Computed binding of minibinder mutants to a DUF2764 family protein from Spirochaetales

The target was a DUF2764 family protein from Spirochaetales, and the sequence used may be one domain of it.

Target sequence: MGTWYYLLSQLPSFSVTSERAPLPVTEKYFLELCSRFLDAKSMKILESVSLEPPRNGRKTGSAFLDAWYETERELRCALARIRALKLKKEFDMSDVSVPPDIAQIARTACGMDSPLAAEQYLNEVRINMIDRFAPLDAFSTDAVYAYALKLKLALRMRSFSEEAGSASYRTIYDKILGESI

Starting minibinder, 63 residues: MSLLEKVIEFLRDRFGIEASPKDAEYKDKGDYYSFIIPGSNVLFVEVNVLKDRENALVLIYER

This is the structural model for those sequences.
């Protein structure tokens, strides 16, 4: 626990949901800082932390990450089921049992008028699930993994700001339409 | 080239997604164009082309 105290005391707080506030750390700096304090096993787990759940449901070695990833799989399944109904085509869908609260979150997101607002709502839900599964011990390795997930979500939400991804989004829009008026 | 065909080409070029236009759903929802397109190497892809922001939001649903 000793080196975790020092590492976690060095990590600045930030607002995950703010689209405009600059982040106090980059992912590169965060990983470099953690590499000075985490053992090799924990560092390998950290380096594989992703907003995308591991394929095939593989366990990570962290009960916190496994729980959060399972919720993310359930949410993605619920969203896909709703989208598939709109296509009027049968898909070979997973028959994973989705908890009612996750199913309701998916219905809420799919009912929003704005696709951008829907994605921001879903990312807020994802942040809340990190807090829901967060360890009571704020100085555990799972707290480092929770920080990593929050940092990745904060970066994702900043890419959705009205001007933050304009070059990338404009390129996609112009290319798709091909005729820019 | 139709708008759907441009979206299919974009998905292949930018994301390596092999989408099938045969079963695609397309709607002009006023503020954006909505495409939901089955794929061979993904379950389906949703592309929302945001008219007022000149942006597209691409959502990929994997198997």
């Amino acid at each position: 626990m000793g080196t975790w105290y020092y590492l976690l005391s060095q990590l600045p707080s930030f607002s995950v949901t703010s689209e405009r506030a600059p982040l106090p750390v980059t992912e590169k700096y965060f990983l470099e800082l953690c590499s000075r304090f985490l053992d090799a096993k924990s560092m390998k787990i950290l380096e594989s932390v992703s907003l995308e759940p591991p394929r095939n449901g593989r366990k990570t070695g962290s009960a916190f990450l496994d729980a959060w990833y399972e919720t993310e799989r359930e949410l993605r399944c619920a969203l896909a089921r709703i989208r598939a109904l709109k296509l009027k085509k049968e898909f070979d869908m997973s028959d994973v049992s989705v908890p009612p609260d996750i199913a309701q979150i998916a219905r809420t997101a799919c009912g929003m008028d704005s696709p951008l607002a829907a994605e921001q709502y879903l990312n807020e839900v994802r942040i809340n699930m990190i807090d829901r599964f967060a360890p009571l011990d704020a100085f555990s390795t799972d707290a480092v993994y929770a920080y990593a997930l929050k940092l990745k979500l904060a970066l994702r939400m900043r890419s959705f700001s009205e001007e933050a991804g304009s070059a990338s989004y404009r390129t996609i829009y112009d290319k798709i339409l091909g005729e820019s008026i | 080239m139709s708008l759907l065909e441009k979206v299919i080409e974009f998905l292949r070029d930018r994301f390596g997604i092999e989408a099938s236009p045969k079963d695609a759903e397309y709607k002009d929802k006023g503020d954006y164009y909505s495409f939901i397109i089955p794929g061979s190497n993904v379950l389906f892809v949703e592309v929302n082309v945001l008219k007022d922001r000149e942006n597209a939001l691409v959502l990929i649903y994997e198997r």

All structures and outcomes reported here were computed by a model that judges the interface; none was measured.

1. The first mutant, p.Glu46Gln + p.Glu54Asp + p.Asn55Ala, was expected to hurt binding, and the starting design remained the incumbent. Residue 46 lay in strand 3, residue 54 in the loop after it and residue 55 at the start of strand 4. The mutations removed a negative charge, shortened an acidic side chain and replaced a polar amide with a methyl group. Neither the incumbent nor the mutant had a dependable modelled placement on the target, so no contact could explain the drop.

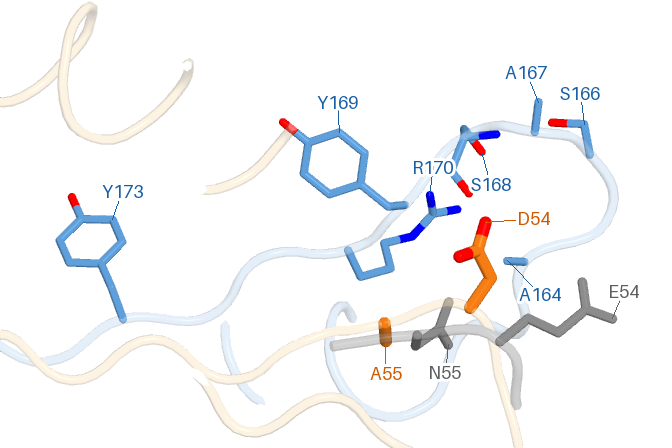
Close-up of p.Glu54Asp and p.Asn55Ala, with the old side chains in gray, the new ones in orange and target residues including Tyr169, Arg170 and Tyr173 in blue. Dashes in these pictures mark polar contacts in a single prediction; the discussion ignores those that don't recur across predictions.

2. With p.Val49Ile + p.Glu54Leu + p.Asn55Gly, computed binding was essentially unchanged, and the incumbent was kept. Val49, in strand 3, gained one carbon; the acidic side chain at 54 became greasy, and residue 55 lost its side chain altogether. With no reliable placement before or after, the model could not show whether these changes cancelled out or simply did not matter.

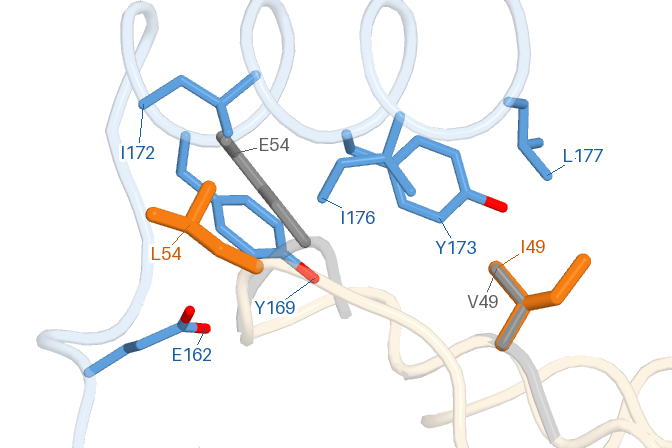
Close-up of p.Val49Ile and p.Glu54Leu, with the earlier binder overlaid on the mutant's model and target residues including Glu162, Tyr169, Tyr173 and Ile176 drawn.

3. The mutant p.Leu43Ser + p.Ala56Arg went down in computed binding and was not carried forward. In strand 3, a hydrophobic leucine gave way to a small polar serine; in strand 4, a small alanine became a long, positively charged arginine. Both were substantial changes of character, but the uncertain placement left their separate effects unresolved.

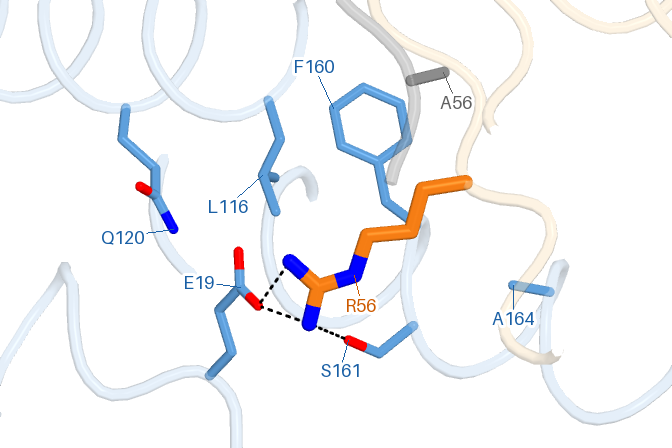
Close-up of p.Ala56Arg, with the earlier binder overlaid on the mutant's model and target residues including Glu19, Leu116, Phe160 and Ser161 drawn.

4. Combining p.Leu3Arg + p.Ala56Phe was also expected to hurt, so the incumbent stood. The first mutation put a positive charge near the start of helix 1 in place of a hydrophobic side chain, and the second put a bulky aromatic ring in strand 4. Again there were no trustworthy contacts with which to divide the loss between them.

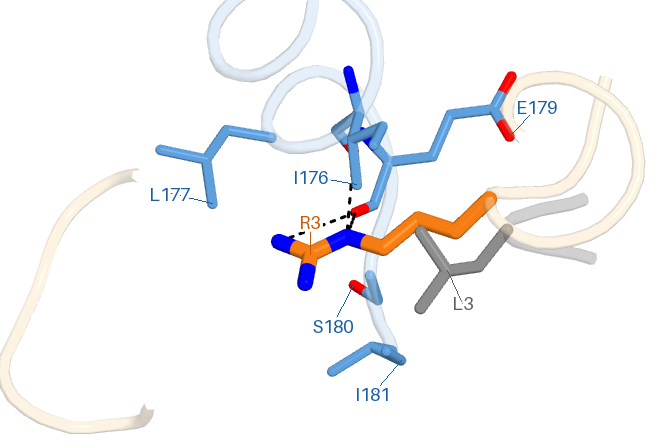
Close-up of p.Leu3Arg, with the earlier binder overlaid on the mutant's model and target residues including Ile176, Leu177 and Glu179 drawn.

5. For p.Leu3Met + p.Arg53Tyr, the modelled interaction got weaker, and the mutant was set aside. Methionine kept position 3 hydrophobic, whereas tyrosine removed the positive charge from position 53, in the loop between strands 3 and 4. That lost charge may have mattered, but no settled placement was available to test the idea.

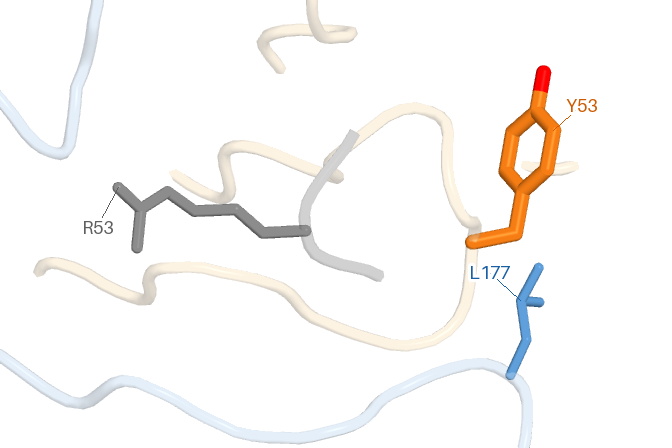
Close-up of p.Arg53Tyr, with the earlier binder overlaid on the mutant's model and target residue Leu177 drawn.

6. Computed binding fell for p.Glu46Lys + p.Glu54Met, leaving the incumbent in place. Position 46 switched from negative to positive, and position 54 went from charged to hydrophobic. Together the two mutations removed both acidic groups, yet the contacts were too uncertain to say which removal counted.

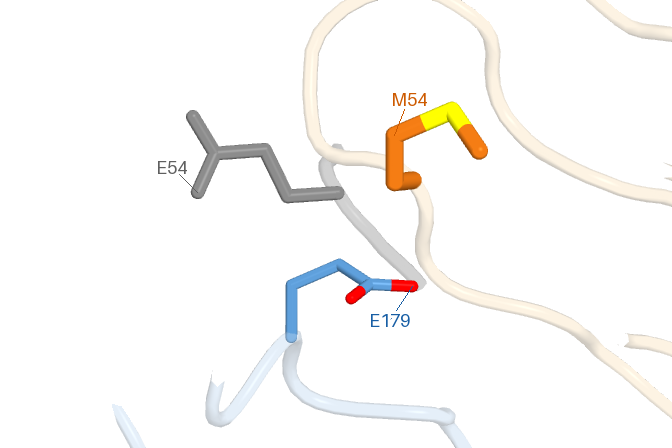
Close-up of p.Glu54Met, with the earlier binder overlaid on the mutant's model and target residue Glu179 drawn.

7. The triple mutant p.Phe10Asp + p.Asn48Leu + p.Leu50Gln was predicted to bind less well and was dropped. In helix 1, a large aromatic side chain became a small charged one. In strand 3, position 48 turned from polar to hydrophobic while position 50 did the reverse. Losing two hydrophobic side chains is a plausible cause, although no dependable contacts supported it directly.

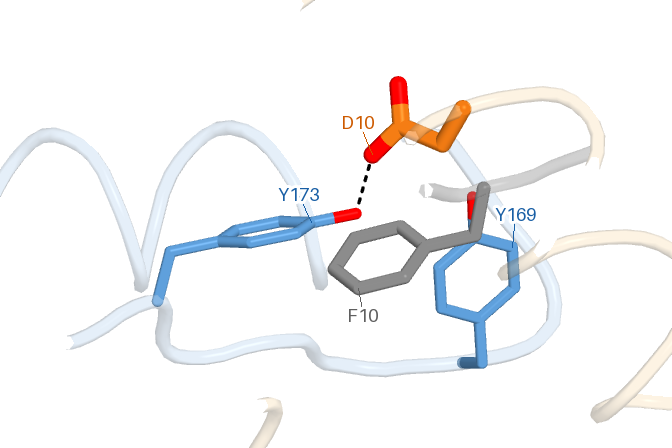
Close-up of p.Phe10Asp, with the earlier binder overlaid on the mutant's model and target residues Tyr169 and Tyr173 drawn.

8. A decrease was likewise computed for p.Glu46Asp + p.Asn48Ala + p.Glu54Asn, and the incumbent did not change. Aspartate kept the negative charge at 46 on a shorter side chain, alanine removed the amide at 48, and asparagine removed the charge at 54. The model offered no firm contacts at any of these sites, so the cause stayed open.

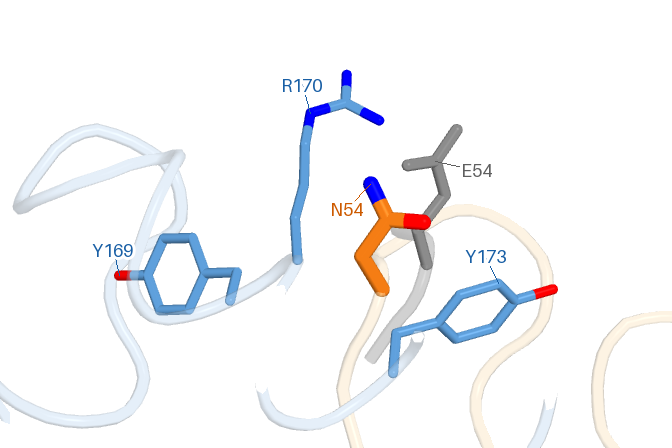
Close-up of p.Glu54Asn, with target residues Tyr169, Arg170 and Tyr173 drawn.

9. No real difference was predicted for p.Arg53Lys + p.Asn55Ala, and the incumbent was retained. Lysine preserved the positive charge in the loop, which may be why this mutant held level. Alanine at 55 had appeared earlier in a losing combination, so its presence alone did not guarantee a loss. Contacts remained undefined on both sides of the comparison.

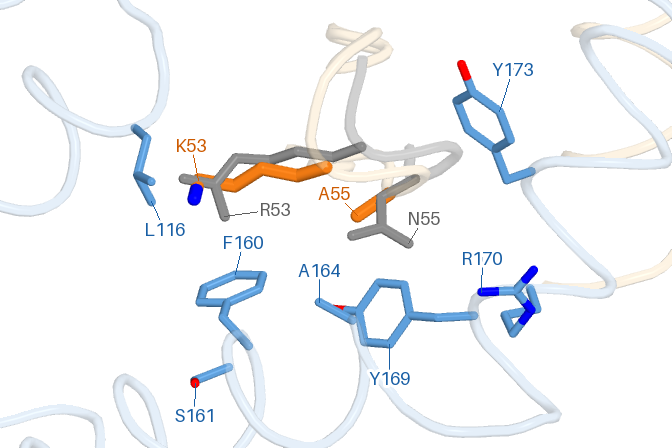
Close-up of p.Arg53Lys and p.Asn55Ala, with target residues including Leu116, Phe160, Tyr169 and Tyr173 drawn.

10. The mutant p.Phe10Tyr + p.Leu43Ile + p.Ala56Glu was expected to hurt and was not adopted. Tyrosine added a hydroxyl to the ring in helix 1, isoleucine changed only the shape of the hydrophobic side chain at 43, and glutamate brought length and negative charge to position 56. The last was the largest chemical change, but without a reliable placement it could not be singled out.

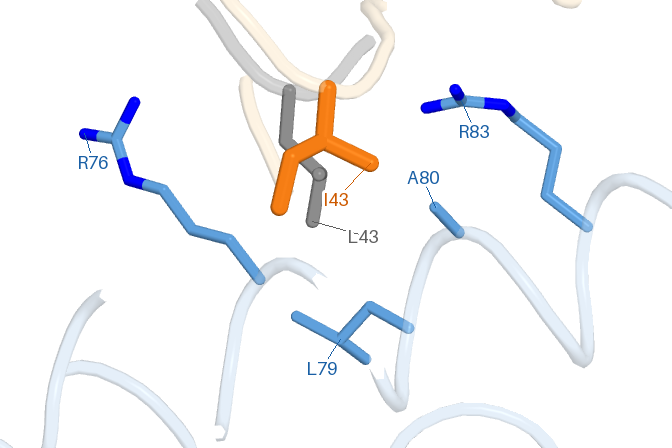
Close-up of p.Leu43Ile, with the earlier binder overlaid on the mutant's model and target residues Arg76, Leu79, Ala80 and Arg83 drawn.

11. With p.Glu54Lys + p.Val58Trp, the modelled interaction became much stronger, and this mutant became the new incumbent. It was also the first to settle into a confident placement. Lys54, its charge now reversed, lightly touched target Tyr169, while Trp58, in strand 4, made slight contact with target Glu52 and Arg156. These contacts were too modest to account for so large a gain. The broad aromatic surface of tryptophan may have helped, but the two mutations were not separated.

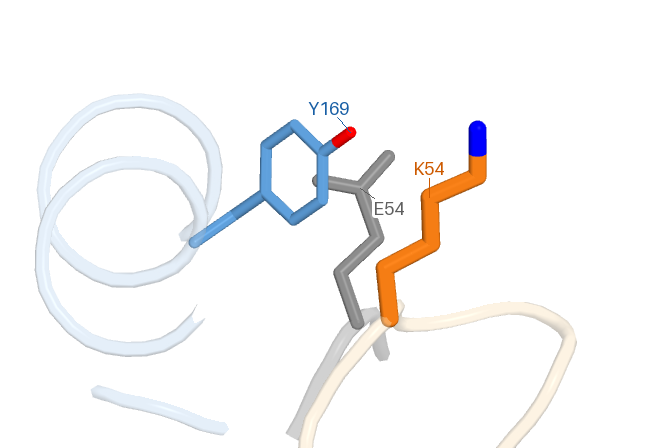
Close-up of p.Glu54Lys, with the earlier binder overlaid on the mutant's model and target residue Tyr169 drawn.

12. Computed binding dropped sharply for p.Phe10Leu + p.Arg14Tyr, so the incumbent was unchanged. In the incumbent, Phe10 packed against target Ile176, while Arg14, further along helix 1, had no steady partner. The mutant lost its confident placement altogether. Leucine is hydrophobic but smaller than phenylalanine and not aromatic, which may have weakened the helix's hold; the part played by position 14 was unclear.

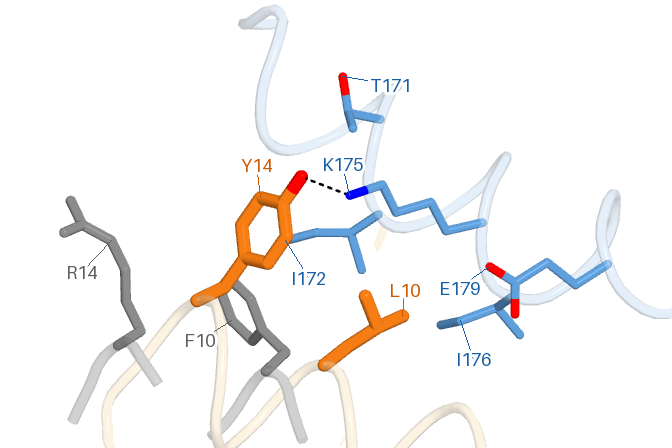
Close-up of p.Phe10Leu and p.Arg14Tyr, with target residues including Ile172, Lys175 and Ile176 drawn.

13. The mutant p.Glu9Pro + p.Asn41Thr was predicted to be worse and went no further. Residue 9, in helix 1, had no steady target contact before or after. Residue 41, in a loop, grazed target Arg55 both as asparagine and as threonine. The contacts therefore did not explain the loss. Proline generally fits poorly within a helix, which offers one possible reason.

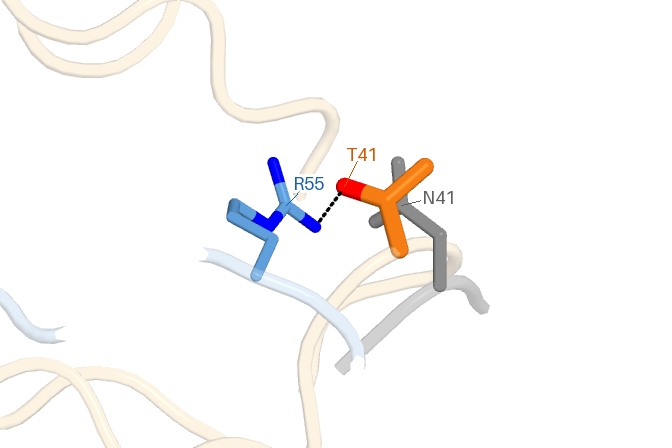
Close-up of p.Asn41Thr, with target residue Arg55 drawn.

14. The pair p.Asn55Met + p.Leu59Asn was expected to help, and it replaced the incumbent. Asn55 had hydrogen-bonded to target Ser159 and packed on Phe160; Met55 gave up the hydrogen bonds but packed against Glu19, Leu116, Phe160 and Ser161. Along strand 4, Leu59 had packed on target Arg76, whereas Asn59 hydrogen-bonded to Glu119 and Arg156. Binder Arg53 also gained a salt bridge with target Glu19, although binder Glu25 lost one with target Lys89. The likely reason was a better match of side chains to surroundings, greasy at 55 and polar at 59, but the shares of the two mutations were unknown.

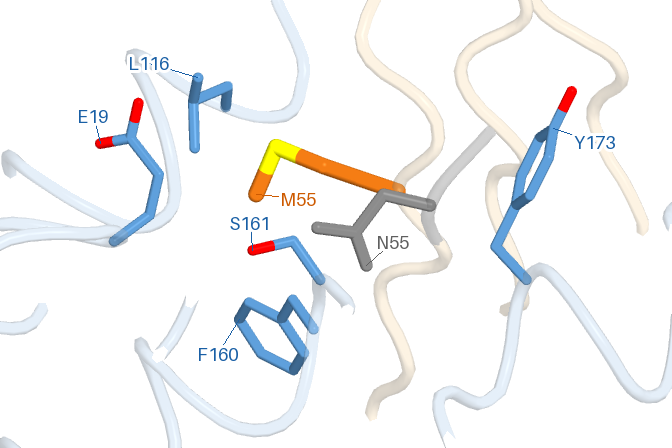
Close-up of p.Asn55Met, with the earlier binder overlaid on the mutant's model and target residues Glu19, Leu116, Phe160, Ser161 and Tyr173 drawn.

15. For p.Arg14Asp + p.Leu50Met, computed binding went down by a large margin, and the incumbent survived. Arg14 had only brushed target Ile172, while Asp14 formed a salt bridge with target Lys175. At position 50, leucine and methionine both packed on target Pro115. The new salt bridge did not rescue the mutant: elsewhere, binder Leu3 and Val49 lost their packing on target Ile176, and binder Tyr33 lost its packing on Leu177. Those hydrophobic losses probably outweighed the added charge pair.

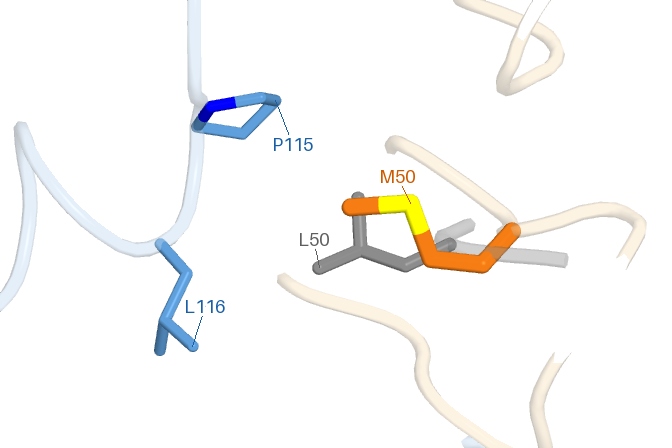
Close-up of p.Leu50Met, with target residues Pro115 and Leu116 drawn.

16. The mutant p.Tyr32Lys + p.Ala56Tyr was expected to hurt badly and was rejected. In strand 2 of the incumbent, Tyr32 packed on target Pro115; in strand 4, the backbone of Ala56 hydrogen-bonded with the backbone of target Phe160. The mutant kept no confident placement, so both contacts disappeared. Replacing an aromatic ring with a charged chain, or crowding position 56 with a large one, could have contributed.

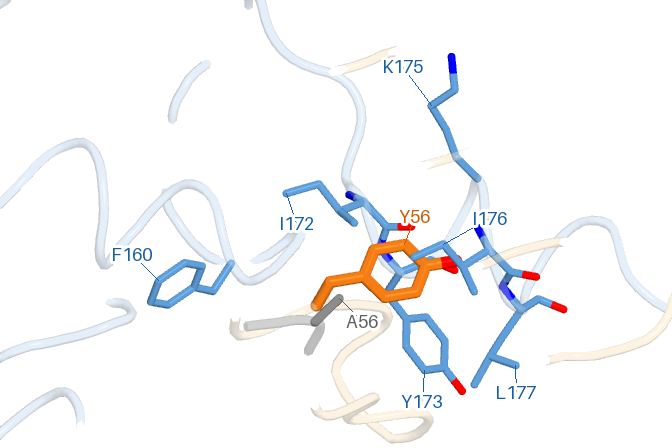
Close-up of p.Ala56Tyr, with the mutant overlaid on the earlier design's model and target residues including Phe160, Ile172, Tyr173 and Ile176 drawn.

17. With p.Glu25Val + p.Ile36Leu + p.Leu57Met, computed binding went up, and the triple mutant became the incumbent. In strand 1, Glu25 had only skimmed target Leu87 and Lys88, whereas Val25 packed on Leu87. In strand 2, Leu36 packed on Lys86 as well as the Leu87 already met by isoleucine. In strand 4, Met57 kept Pro115 and Phe160 and added Leu116 and Glu119. Broader hydrophobic packing was the likely benefit, although the three contributions were not isolated. It came despite two new pairings of like charge, binder Lys29 near target Lys86 and binder Glu46 near target Glu119.

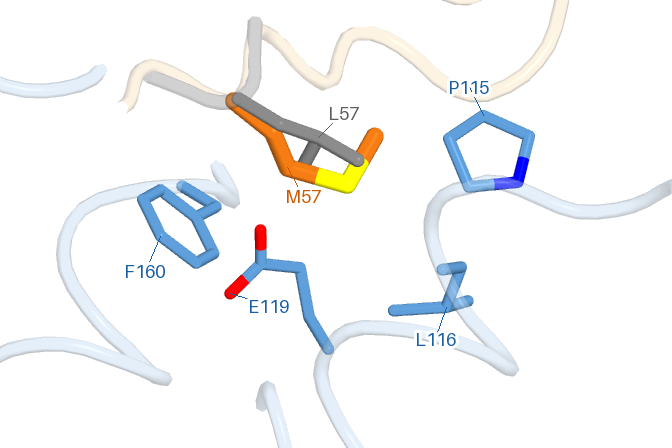
Close-up of p.Leu57Met, with target residues Pro115, Leu116, Glu119 and Phe160 drawn.

18. The mutant p.Phe10Tyr + p.Tyr32Gly + p.Leu43Phe showed a large fall in computed binding, and the incumbent was kept. Tyr10 held the packing on target Ile172 and Lys175, added Thr171 and hydrogen-bonded to the backbone of Ile172, so contacts at that site did not explain the loss. Gly32, however, had no steady contact where Tyr32 had packed on Pro115, and Phe43 only touched Phe91 where Leu43 had packed on both Phe91 and Met93. The lost hydrophobic packing at 32 and 43 was the more probable cause.

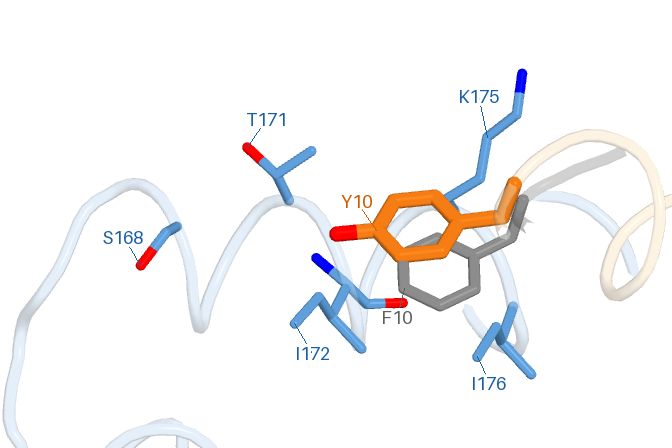
Close-up of p.Phe10Tyr, with target residues Ser168, Thr171, Ile172, Lys175 and Ile176 drawn.

The best design overall was therefore the mutant from paragraph 17, which carried seven mutations and was predicted to bind far better than the starting design.

Final minibinder: MSLLEKVIEFLRDRFGIEASPKDAVYKDKGDYYSFLIPGSNVLFVEVNVLKDRKMAMWNIYER

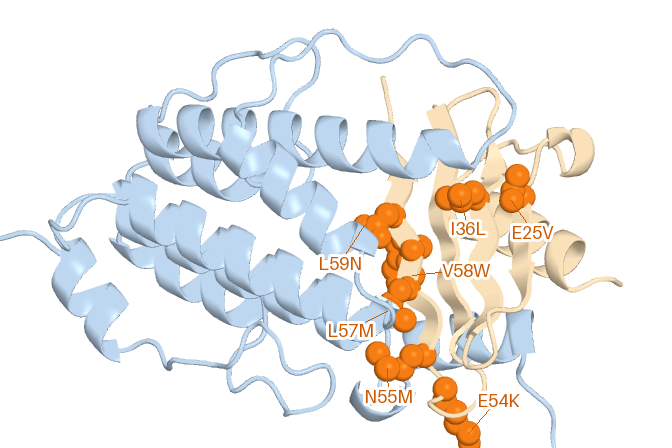
The whole final complex, with the target in pale blue, the binder in pale orange and the side chains that differ from the start as orange spheres.

Taken together, the predictions favored a binder that covers the target's hydrophobic patches and places charges beside opposite ones. Strand 4 carried much of the interface. Methionines at 55 and 57 suited the area around target Leu116 and Phe160, tryptophan at 58 packed on Ser159, Phe160 and Ile172, and asparagine at 59 suited the polar pair Glu119 and Arg156. Position 56 was best left as alanine: arginine, phenylalanine, glutamate and tyrosine all appeared in losing mutants, though never alone.

Elsewhere, hydrophobic side chains were favored at 25 and 36 against target Leu87, at 43 against Phe91 and Met93, and at 50 against Pro115. Aromatic residues suited 10, beside Ile172 and Lys175, and 32, on Pro115. Phenylalanine was the safer choice at 10, since every replacement there came in a losing combination.

Among the charged positions, Glu46 paired with target Arg83, Arg53 with Glu19 and Lys54 with Glu162. Changes at 46 always accompanied losses, while lysine at 53 held level. What to avoid, on this evidence, was bulk at 56, loss of the ring at 32, and a new salt bridge bought at the price of hydrophobic packing. Because nearly every mutant combined several mutations, these remain leanings rather than proven rules.